# Reading the interface of a minibinder for a lamin tail domain protein

Target, a lamin tail domain-containing protein from an unclassified Yimella, possibly a single domain of it: MRRIAAGLAAACALSTIASGTHSADAALPPLKFGAFAADPRGNDLPVSNTKLNAEWIQLTNTTTRAINLTGYTVRDNGDNHIFRFPRNFVLGAKKTVTIRTGRGTASATNQYFGKTTQYVWNNTGDTARLVNSRGAVTHRCTYTKALSGMKYC

Starting minibinder, 73 residues: KHNDPEFIAGLIKQIEKMIEIAEMMQQGQNQEEAEALKEELGVPDFDYESPESLKELKKSLRSLKRRQKKLQQ

A model of the two together, with the target as the first chain:
Amino acid sequence: MRRIAAGLAAACALSTIASGTHSADAALPPLKFGAFAADPRGNDLPVSNTKLNAEWIQLTNTTTRAINLTGYTVRDNGDNHIFRFPRNFVLGAKKTVTIRTGRGTASATNQYFGKTTQYVWNNTGDTARLVNSRGAVTHRCTYTKALSGMKYC
Amino acid sequence: KHNDPEFIAGLIKQIEKMIEIAEMMQQGQNQEEAEALKEELGVPDFDYESPESLKELKKSLRSLKRRQKKLQQ
Repeated sequence: MRRIAAGLAAACALSTIASGTHSADAALPPLKFGAFAADPRGNDLPVSNTKLNAEWIQLTNTTTRAINLTGYTVRDNGDNHIFRFPRNFVLGAKKTVTIRTGRGTASATNQYFGKTTQYVWNNTGDTARLVNSRGAVTHRCTYTKALSGMKYC
Repeated sequence: KHNDPEFIAGLIKQIEKMIEIAEMMQQGQNQEEAEALKEELGVPDFDYESPESLKELKKSLRSLKRRQKKLQQ
């Protein structure tokens, strides 16, 4: 399509066919859910910290700048389970953090809901929501039941 | 998994056993029996000796019993 000069931007073809819309980064949200282990394999009982931590969701900073996640939350459908980022948690450019259901030592790469007896994500389906400090939902990822127990958002 | 009545009932039984174990260990009673029950239950990474953890178990139990009641209606 480079031979069809249509539309915008330095590399774009004519306006009738525009494969070179503005930057693909402009179409990506700055913070995006990635891999989502909503229903890890195995029996749900007994509930243990190991089983809780096999359930997780990843969040990636898609930009070239660090993002301060103060006041951001990760929530299930219906706000039954809410993870709150620590004050001044900074997610570096192009970095990913994993948010696990159970307990553990928080770090730049691993964060925890802190559940002891309850799973966060429904096996039959759920929606993860990223909520900014002003209460706006900035990204969603809906898991529907799958054999793998995984969703790639 | 979360609203399945069979799962909820099983989790309630698990938490009741965990409370029993934690009370034995925190009261300094029946330590051999408590360790055997802990091994049989298969939840070794719970802090049975923490009073705060026991308090959270009891809160969870109440919440789950309320959920179980709603599912039976």

The site consists mostly of target loops, around D44 to T50 and T116 to N123. They present the nonpolar L45, P46 and V47, the aromatic Y119, and many polar groups. The binder faces them with its N-terminus, helices 1 and 3, and the loop after helix 2.

All structures and effects on binding here are computed, reflecting how a prediction rates the interface rather than any measurement. Each trial makes substitutions in the parent, the best binder so far.

## Trial 1

Problem: What follows from K1P at the N-terminus, G10Q in helix 1, D45L in the loop and S53K in helix 3?

Solution: The set is predicted to be strongly deleterious, leaving no reliable binding mode. Proline cannot make K1's salt bridges to target D39 and D44, and leucine lacks the carboxylate of binder D45, which hydrogen-bonds to target N49 and T50. Either loss could matter. The starting design remains the parent.

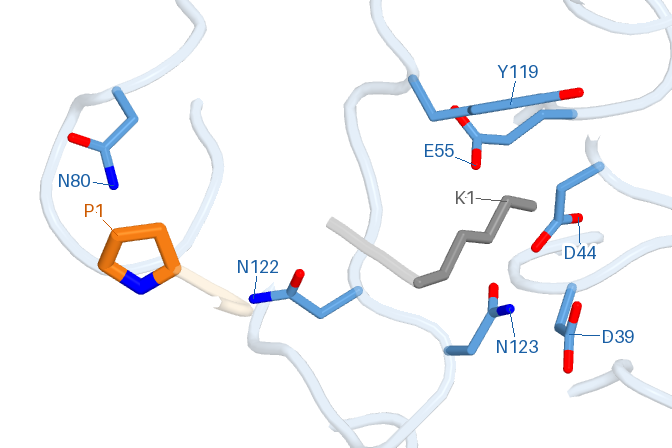
K1P overlaid on the parent's pose near target D39, D44 and N123, with the old side chain gray, the new one orange and target residues blue. These views use one predicted model apiece and draw its polar contacts as dashes; the discussion ignores those that don't recur across predictions.

## Trial 2

Problem: How does the binder respond to Q14K and I15V in helix 1, with S63A in helix 3?

Solution: A strongly deleterious effect is predicted, and the binder's placement becomes uncertain. In the parent, Q14 lies against target P46 and V47 and hydrogen-bonds to the V47 backbone, while I15 meets target T117. Lysine may not reproduce the amide's bond, and valine may fall short.

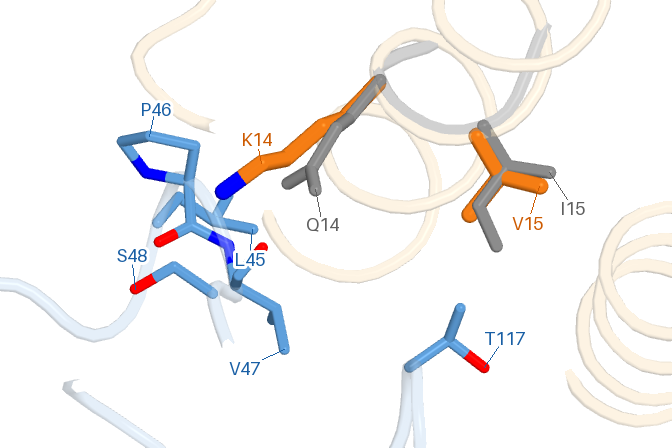
Q14K and I15V overlaid on the parent's pose, beside target P46, V47 and T117.

## Trial 3

Problem: What does S53D, in helix 3, do alone?

Solution: It is predicted to be beneficial. The serine has no lasting contact with the target, whereas aspartate forms a salt bridge with target R103. Giving that positively charged side chain a partner probably explains the gain. This variant becomes the parent.

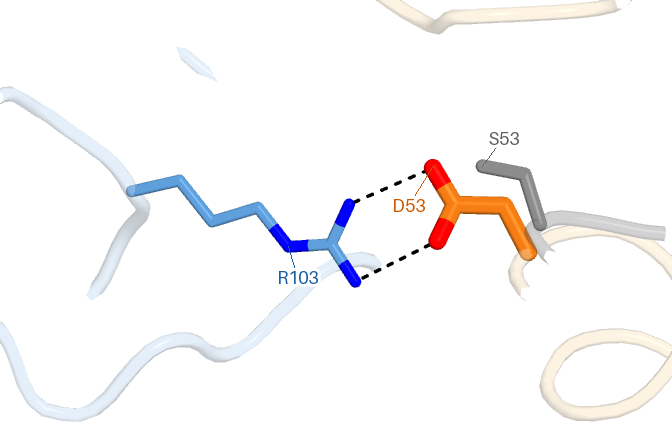
S53D beside target R103.

## Trial 4

Problem: What comes of combining Q31M in helix 2, E49T in the loop and S60D in helix 3?

Solution: Together they are predicted to be beneficial, and all are carried forward. Binder positions 31 and 49 make no stable target contact before or after, and D60 keeps the serine's hydrogen bond to target T117. Elsewhere, binder F46 settles against target T116 and binder R67 bonds to target Q118. Closer seating on this loop may be the reason, but no single substitution can be credited.

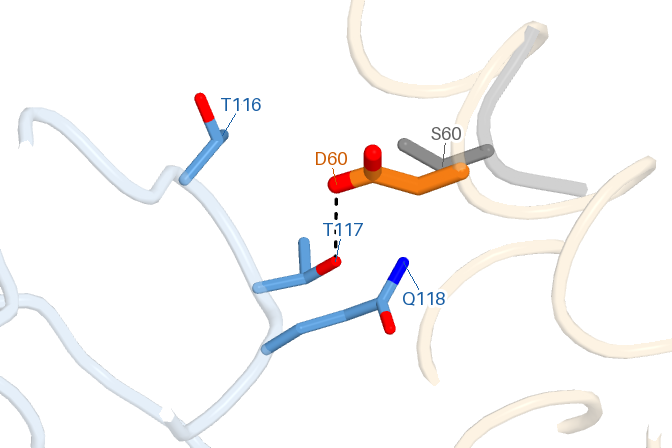
S60D with target T116, T117 and Q118.

## Trial 5

Problem: How does H2A, near the N-terminus, affect the interface?

Solution: The substitution is predicted to be deleterious, so H2 stays. In this parent the histidine rests on target N123, while alanine only grazes target N122. A methyl group is probably too small to cover the surface that the ring reaches.

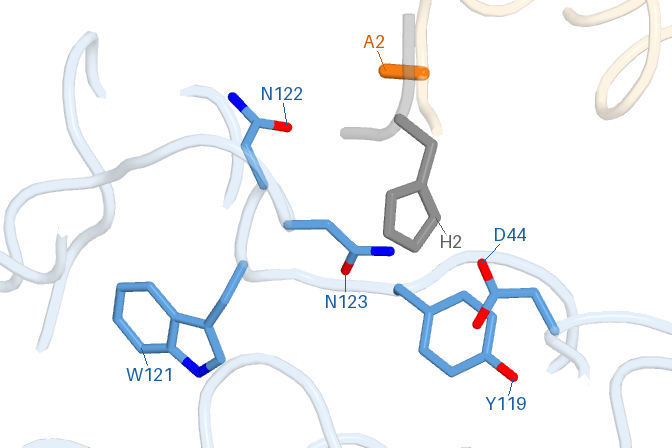
H2A near target N122 and N123.

## Trial 6

Problem: What happens with K1H, F7Q in helix 1 and E56N in helix 3?

Solution: The prediction is strongly deleterious, with no dependable docking. Binder F7 normally nestles among target D44, L45, V47 and Y119, and glutamine would replace its broad nonpolar face with an amide. That seems a likelier cause than disturbing K1 at target N122 or E56's faint touch on target T116.

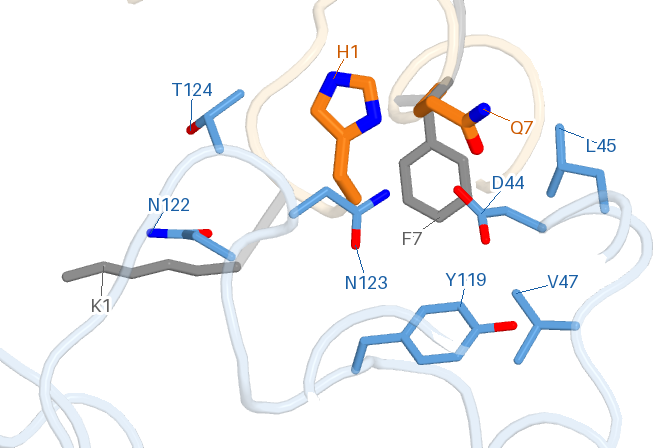
K1H and F7Q overlaid on the parent's pose, near target L45, Y119 and N122.

## Trial 7

Problem: Where do F7E, Q14S, D45N and, in helix 3, R67H leave the design?

Solution: They are predicted to be highly deleterious, and no clear pose emerges. Glutamate would put a negative charge beside target D44. The other substitutions alter the binder's hydrogen-bonding partners for target V47, N49, T50 and Q118, so several causes are plausible.

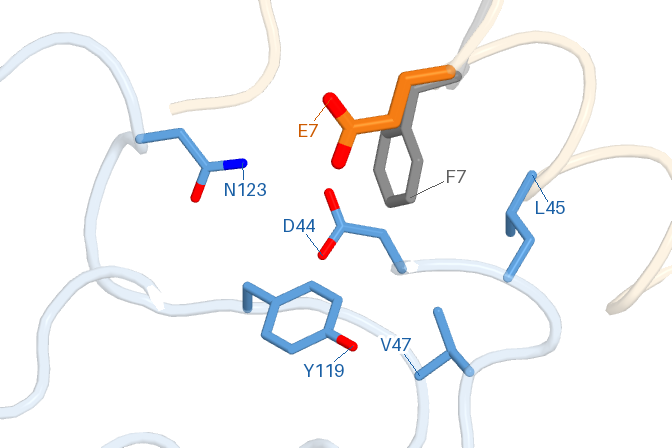
F7E overlaid on the parent's pose, among target D44, L45, V47 and Y119.

## Trial 8

Problem: What is the effect of F7H with L41I in helix 2, and S63Y and L64A in helix 3?

Solution: The computed effect is strongly deleterious. Of F7's target partners, H7 keeps only L45. Binder Y63 takes up contact with target Q118 as A64 gives it up, and position 41 still skims target P46. Binder M18 and L57 gain contact with target T117 and T116, but the binder's loop loses contacts with target P46, S48 and N49, apparently a poor exchange.

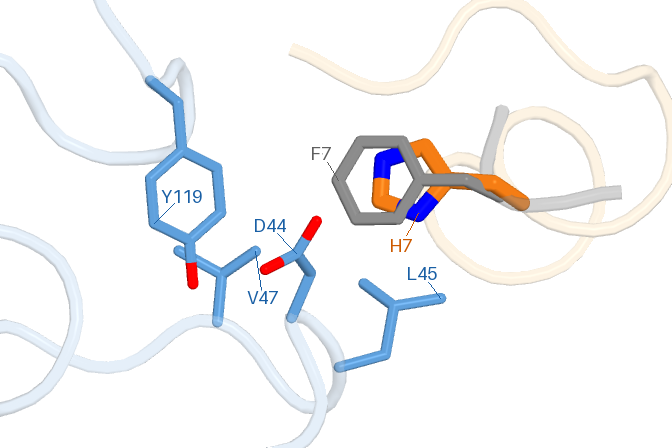
F7H with target D44, L45, V47 and Y119.

## Trial 9

Problem: How does F7R fare by itself?

Solution: This single substitution is predicted to be strongly deleterious, and the binder cannot be placed reliably. Arginine might seem a match for target D44, but the phenyl ring it replaces also covers target L45, V47 and Y119. The patch appears to need nonpolar surface more than an opposite charge.

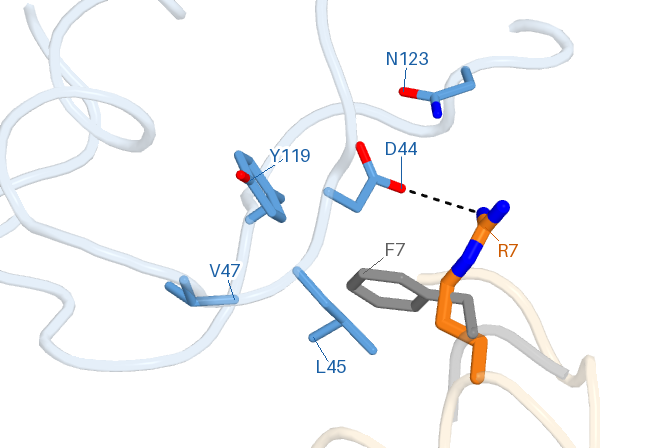
F7R near target D44, L45, V47 and Y119.

## Trial 10

Problem: What if F7Y and L11Y, both in helix 1, accompany D60K?

Solution: The combination is predicted to be severely deleterious, with no trustworthy arrangement of the chains. Binder F7 and L11 share target L45 and V47, where a pair of tyrosines may be crowded or bury their hydroxyls. Lysine may also disrupt the bond from binder D60 to target T117.

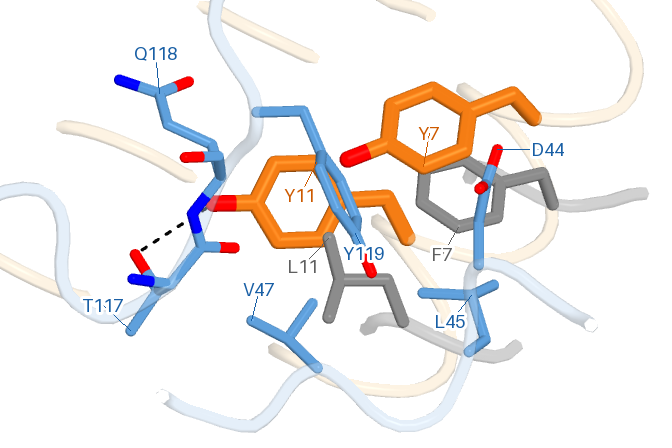
F7Y and L11Y around target L45, V47 and Y119.

## Trial 11

Problem: What results from K1N and F7V, plus D45Y and F46L in the loop?

Solution: A large deleterious change is predicted, and the pose is unresolved. Valine has less reach than F7 toward target L45 and Y119, while tyrosine is unlikely to copy binder D45's bonds to target N49 and T50. The side chains facing target N122 and T116 also shrink, so the causes cannot be separated.

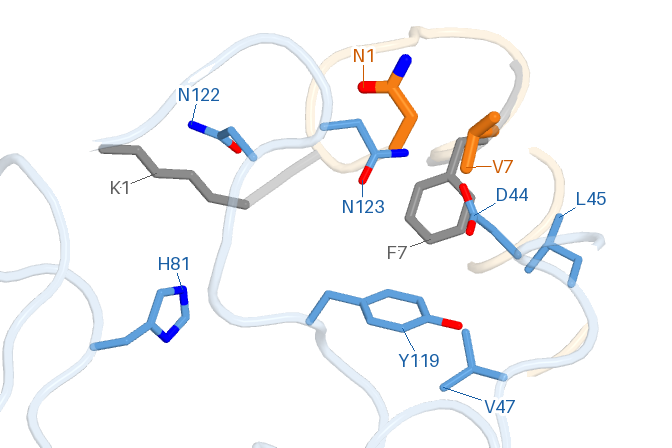
K1N and F7V overlaid on the parent's pose, near target L45, Y119 and N122.

## Trial 12

Problem: How do F7Y, G10E, D60L and, in helix 2, E35A work together?

Solution: They are predicted to be strongly deleterious, giving no convincing complex. Binder G10 just brushes target L45, so glutamate would bring bulk and charge near a nonpolar side chain. Leucine's side chain cannot hydrogen-bond to target T117. With these alongside, the cost of F7Y itself remains unknown.

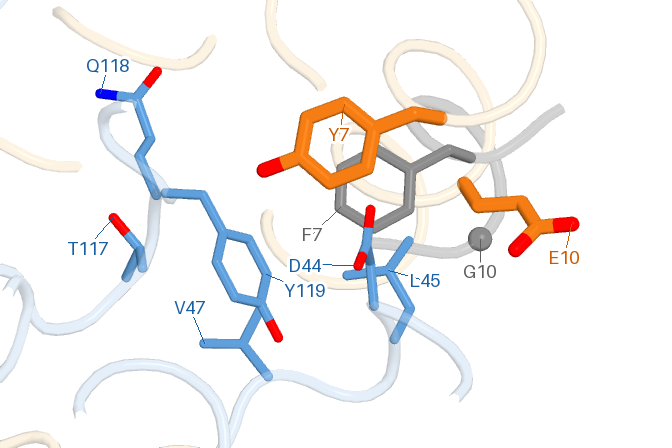
F7Y and G10E near target D44, L45 and Y119.

## Trial 13

Problem: What does I15K alone do to helix 1's part of the interface?

Solution: It is predicted to be highly deleterious, and the binder has no well-defined position. Isoleucine lies against target T117, whose methyl group suits a nonpolar neighbor. Lysine may bury an unpaired charge there or unsettle the binder's own helix packing.

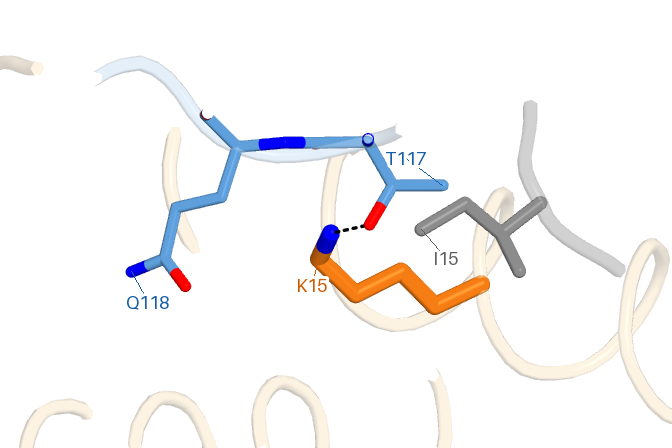
I15K beside target T117 and Q118.

## Trial 14

Problem: What is the result of K1G, F46L and D60N?

Solution: The modelled result is strongly deleterious. G1 loses the lysine's contact with target N122 and only skims N123 and T124, while binder L46 lets go of target T116. Binder N60 bonds to target T117 and Q118, yet binder F7 parts from target V47, and binder D45 and R67 lose bonds to target T50 and Q118. The scattered losses seem to outweigh the local gain.

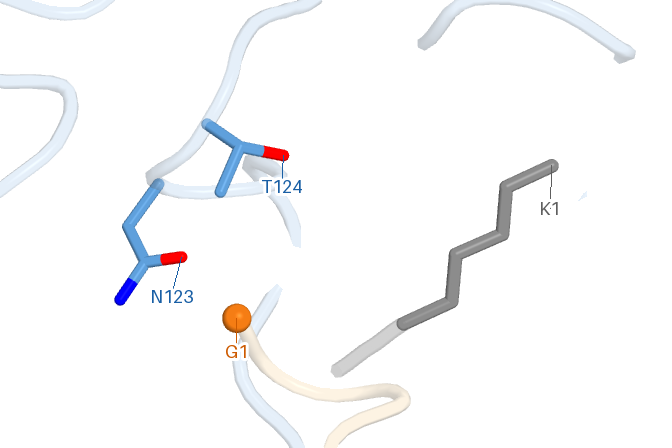
K1G near target N123 and T124, with the parent overlaid on the new pose.

## Trial 15

Problem: How does L11A play out with L57M and D60S in helix 3?

Solution: The trio is predicted to be strongly deleterious. Binder L11 covers target L45 and V47, but alanine scarcely reaches L45, probably leaving a gap. Binder M57 meets target T117, and S60 bonds to it and to target Q118. However, binder D45 loosens from target S48 and T50, and binder R67 loses its bond to Q118.

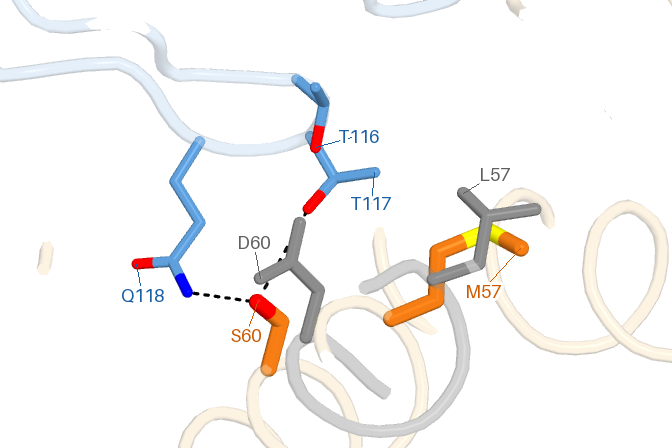
D60S and L57M along target T116, T117 and Q118.

## Trial 16

Problem: What happens when L11Q is the only substitution?

Solution: The predicted effect is sharply deleterious. Glutamine leaves target L45 and V47 and hydrogen-bonds to the target T117 backbone, and binder F7 also loses V47. Binder K1 and D60 gain bonds to target N123 and T116, but new hydrogen bonds apparently cannot replace the nonpolar packing.

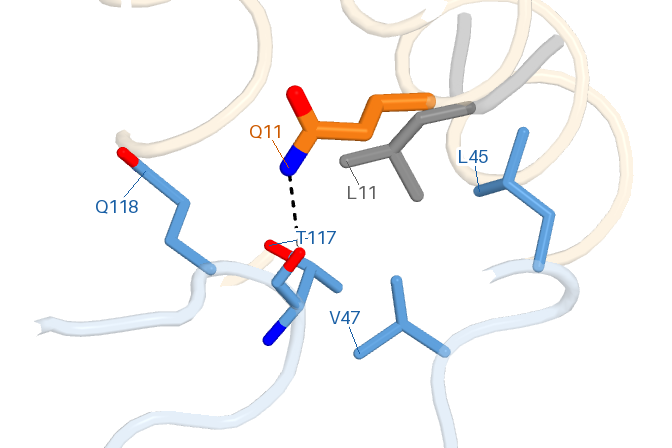
L11Q with target L45, V47 and T117.

## Trial 17

Problem: What do K1E, F7H, I15M and F46Y do as a group?

Solution: The group is predicted to be strongly deleterious. Binder E1, M15 and Y46 keep their predecessors' target partners, but H7 again holds only target L45. The smaller, more polar ring is therefore a reasonable suspect, although binder D45 also leaves target S48 and binder D60 loses its bond to target T117.

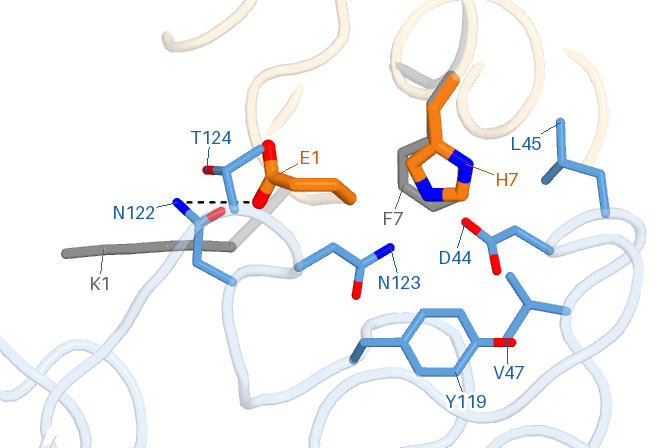
K1E and F7H near target L45, Y119 and N122, with the parent overlaid on the new pose.

## Trial 18

Problem: How does the parent take I15R, D45S, D53N and S63T?

Solution: These are predicted to be severely deleterious, with no credible bound pose. Arginine brings charge to binder position 15, as lysine does in trial 13. Serine may be too short to maintain binder D45's bonds to target N49 and T50, and asparagine cannot form a salt bridge with target R103.

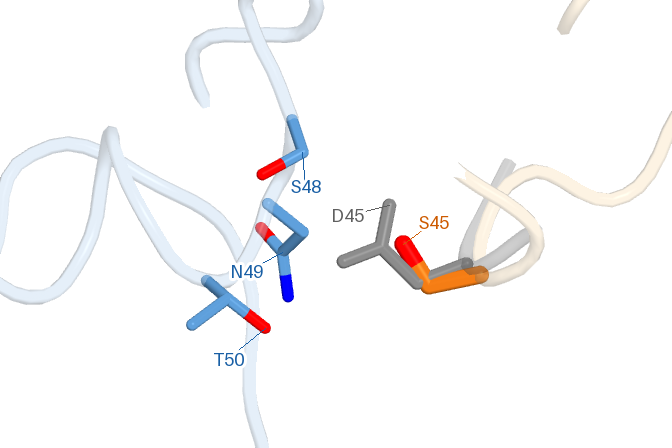
D45S overlaid on the parent's pose, beside target S48, N49 and T50.

## Trial 19

Problem: What follows from E33K in helix 2, P44F in the loop, and D53N and L64Q in helix 3?

Solution: The set is predicted to be beneficial, and all of it is kept. Binder N53 holds target R103 through a hydrogen bond in place of the salt bridge. Binder positions 33 and 44 still make no stable target contact, and Q64 touches target Q118 more lightly than leucine does. Binder F7 loses target V47, and binder R67 loses its bond to Q118. These contacts do not explain the improvement.

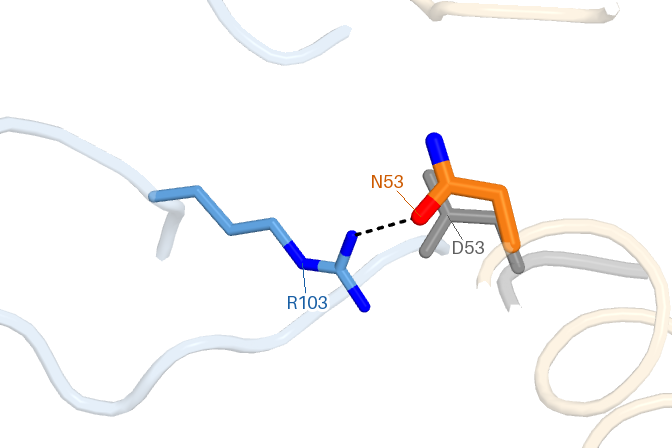
D53N beside target R103.

## What the target wants

The best design comes from trial 19 and is predicted to be far better than the start. It carries Q31M, E33K, P44F, E49T, S53N, S60D and L64Q, and its interface is modelled with confidence.

Final sequence: KHNDPEFIAGLIKQIEKMIEIAEMMQQGQNMEKAEALKEELGVFDFDYTSPENLKELKKDLRSQKRRQKKLQQ

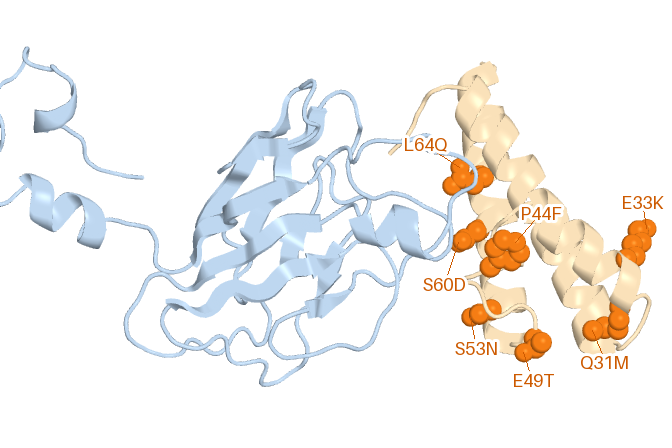
The final complex, with the target pale blue, the binder pale orange and side chains that differ from the start as orange spheres.

The predictions favor a nonpolar face on binder helix 1: phenylalanine at 7 against target D44, L45 and Y119, leucine at 11 against target L45, and isoleucine at 15 against target T117. Single substitutions support each choice, as well as histidine over alanine at binder position 2, beside target N123.

Around that face, they favor short polar partners. Aspartate or asparagine at binder position 53 engages target R103, so a charge there appears optional. The best design also uses Q14 to bond to the target V47 backbone, D45 for target N49 and T50, and D60 for target T117. Binder V43 covers target P46 and S48, while binder F46 and E56 lie against target T116. Apart from position 53, none of these is tested alone.

The predictions argue against positive charge at binder positions 7 and 15 and a polar side chain at 11. Less directly, they discourage any replacement of binder F7 or D45. Above all, they favor keeping helix 1's nonpolar packing over trading it for extra hydrogen bonds.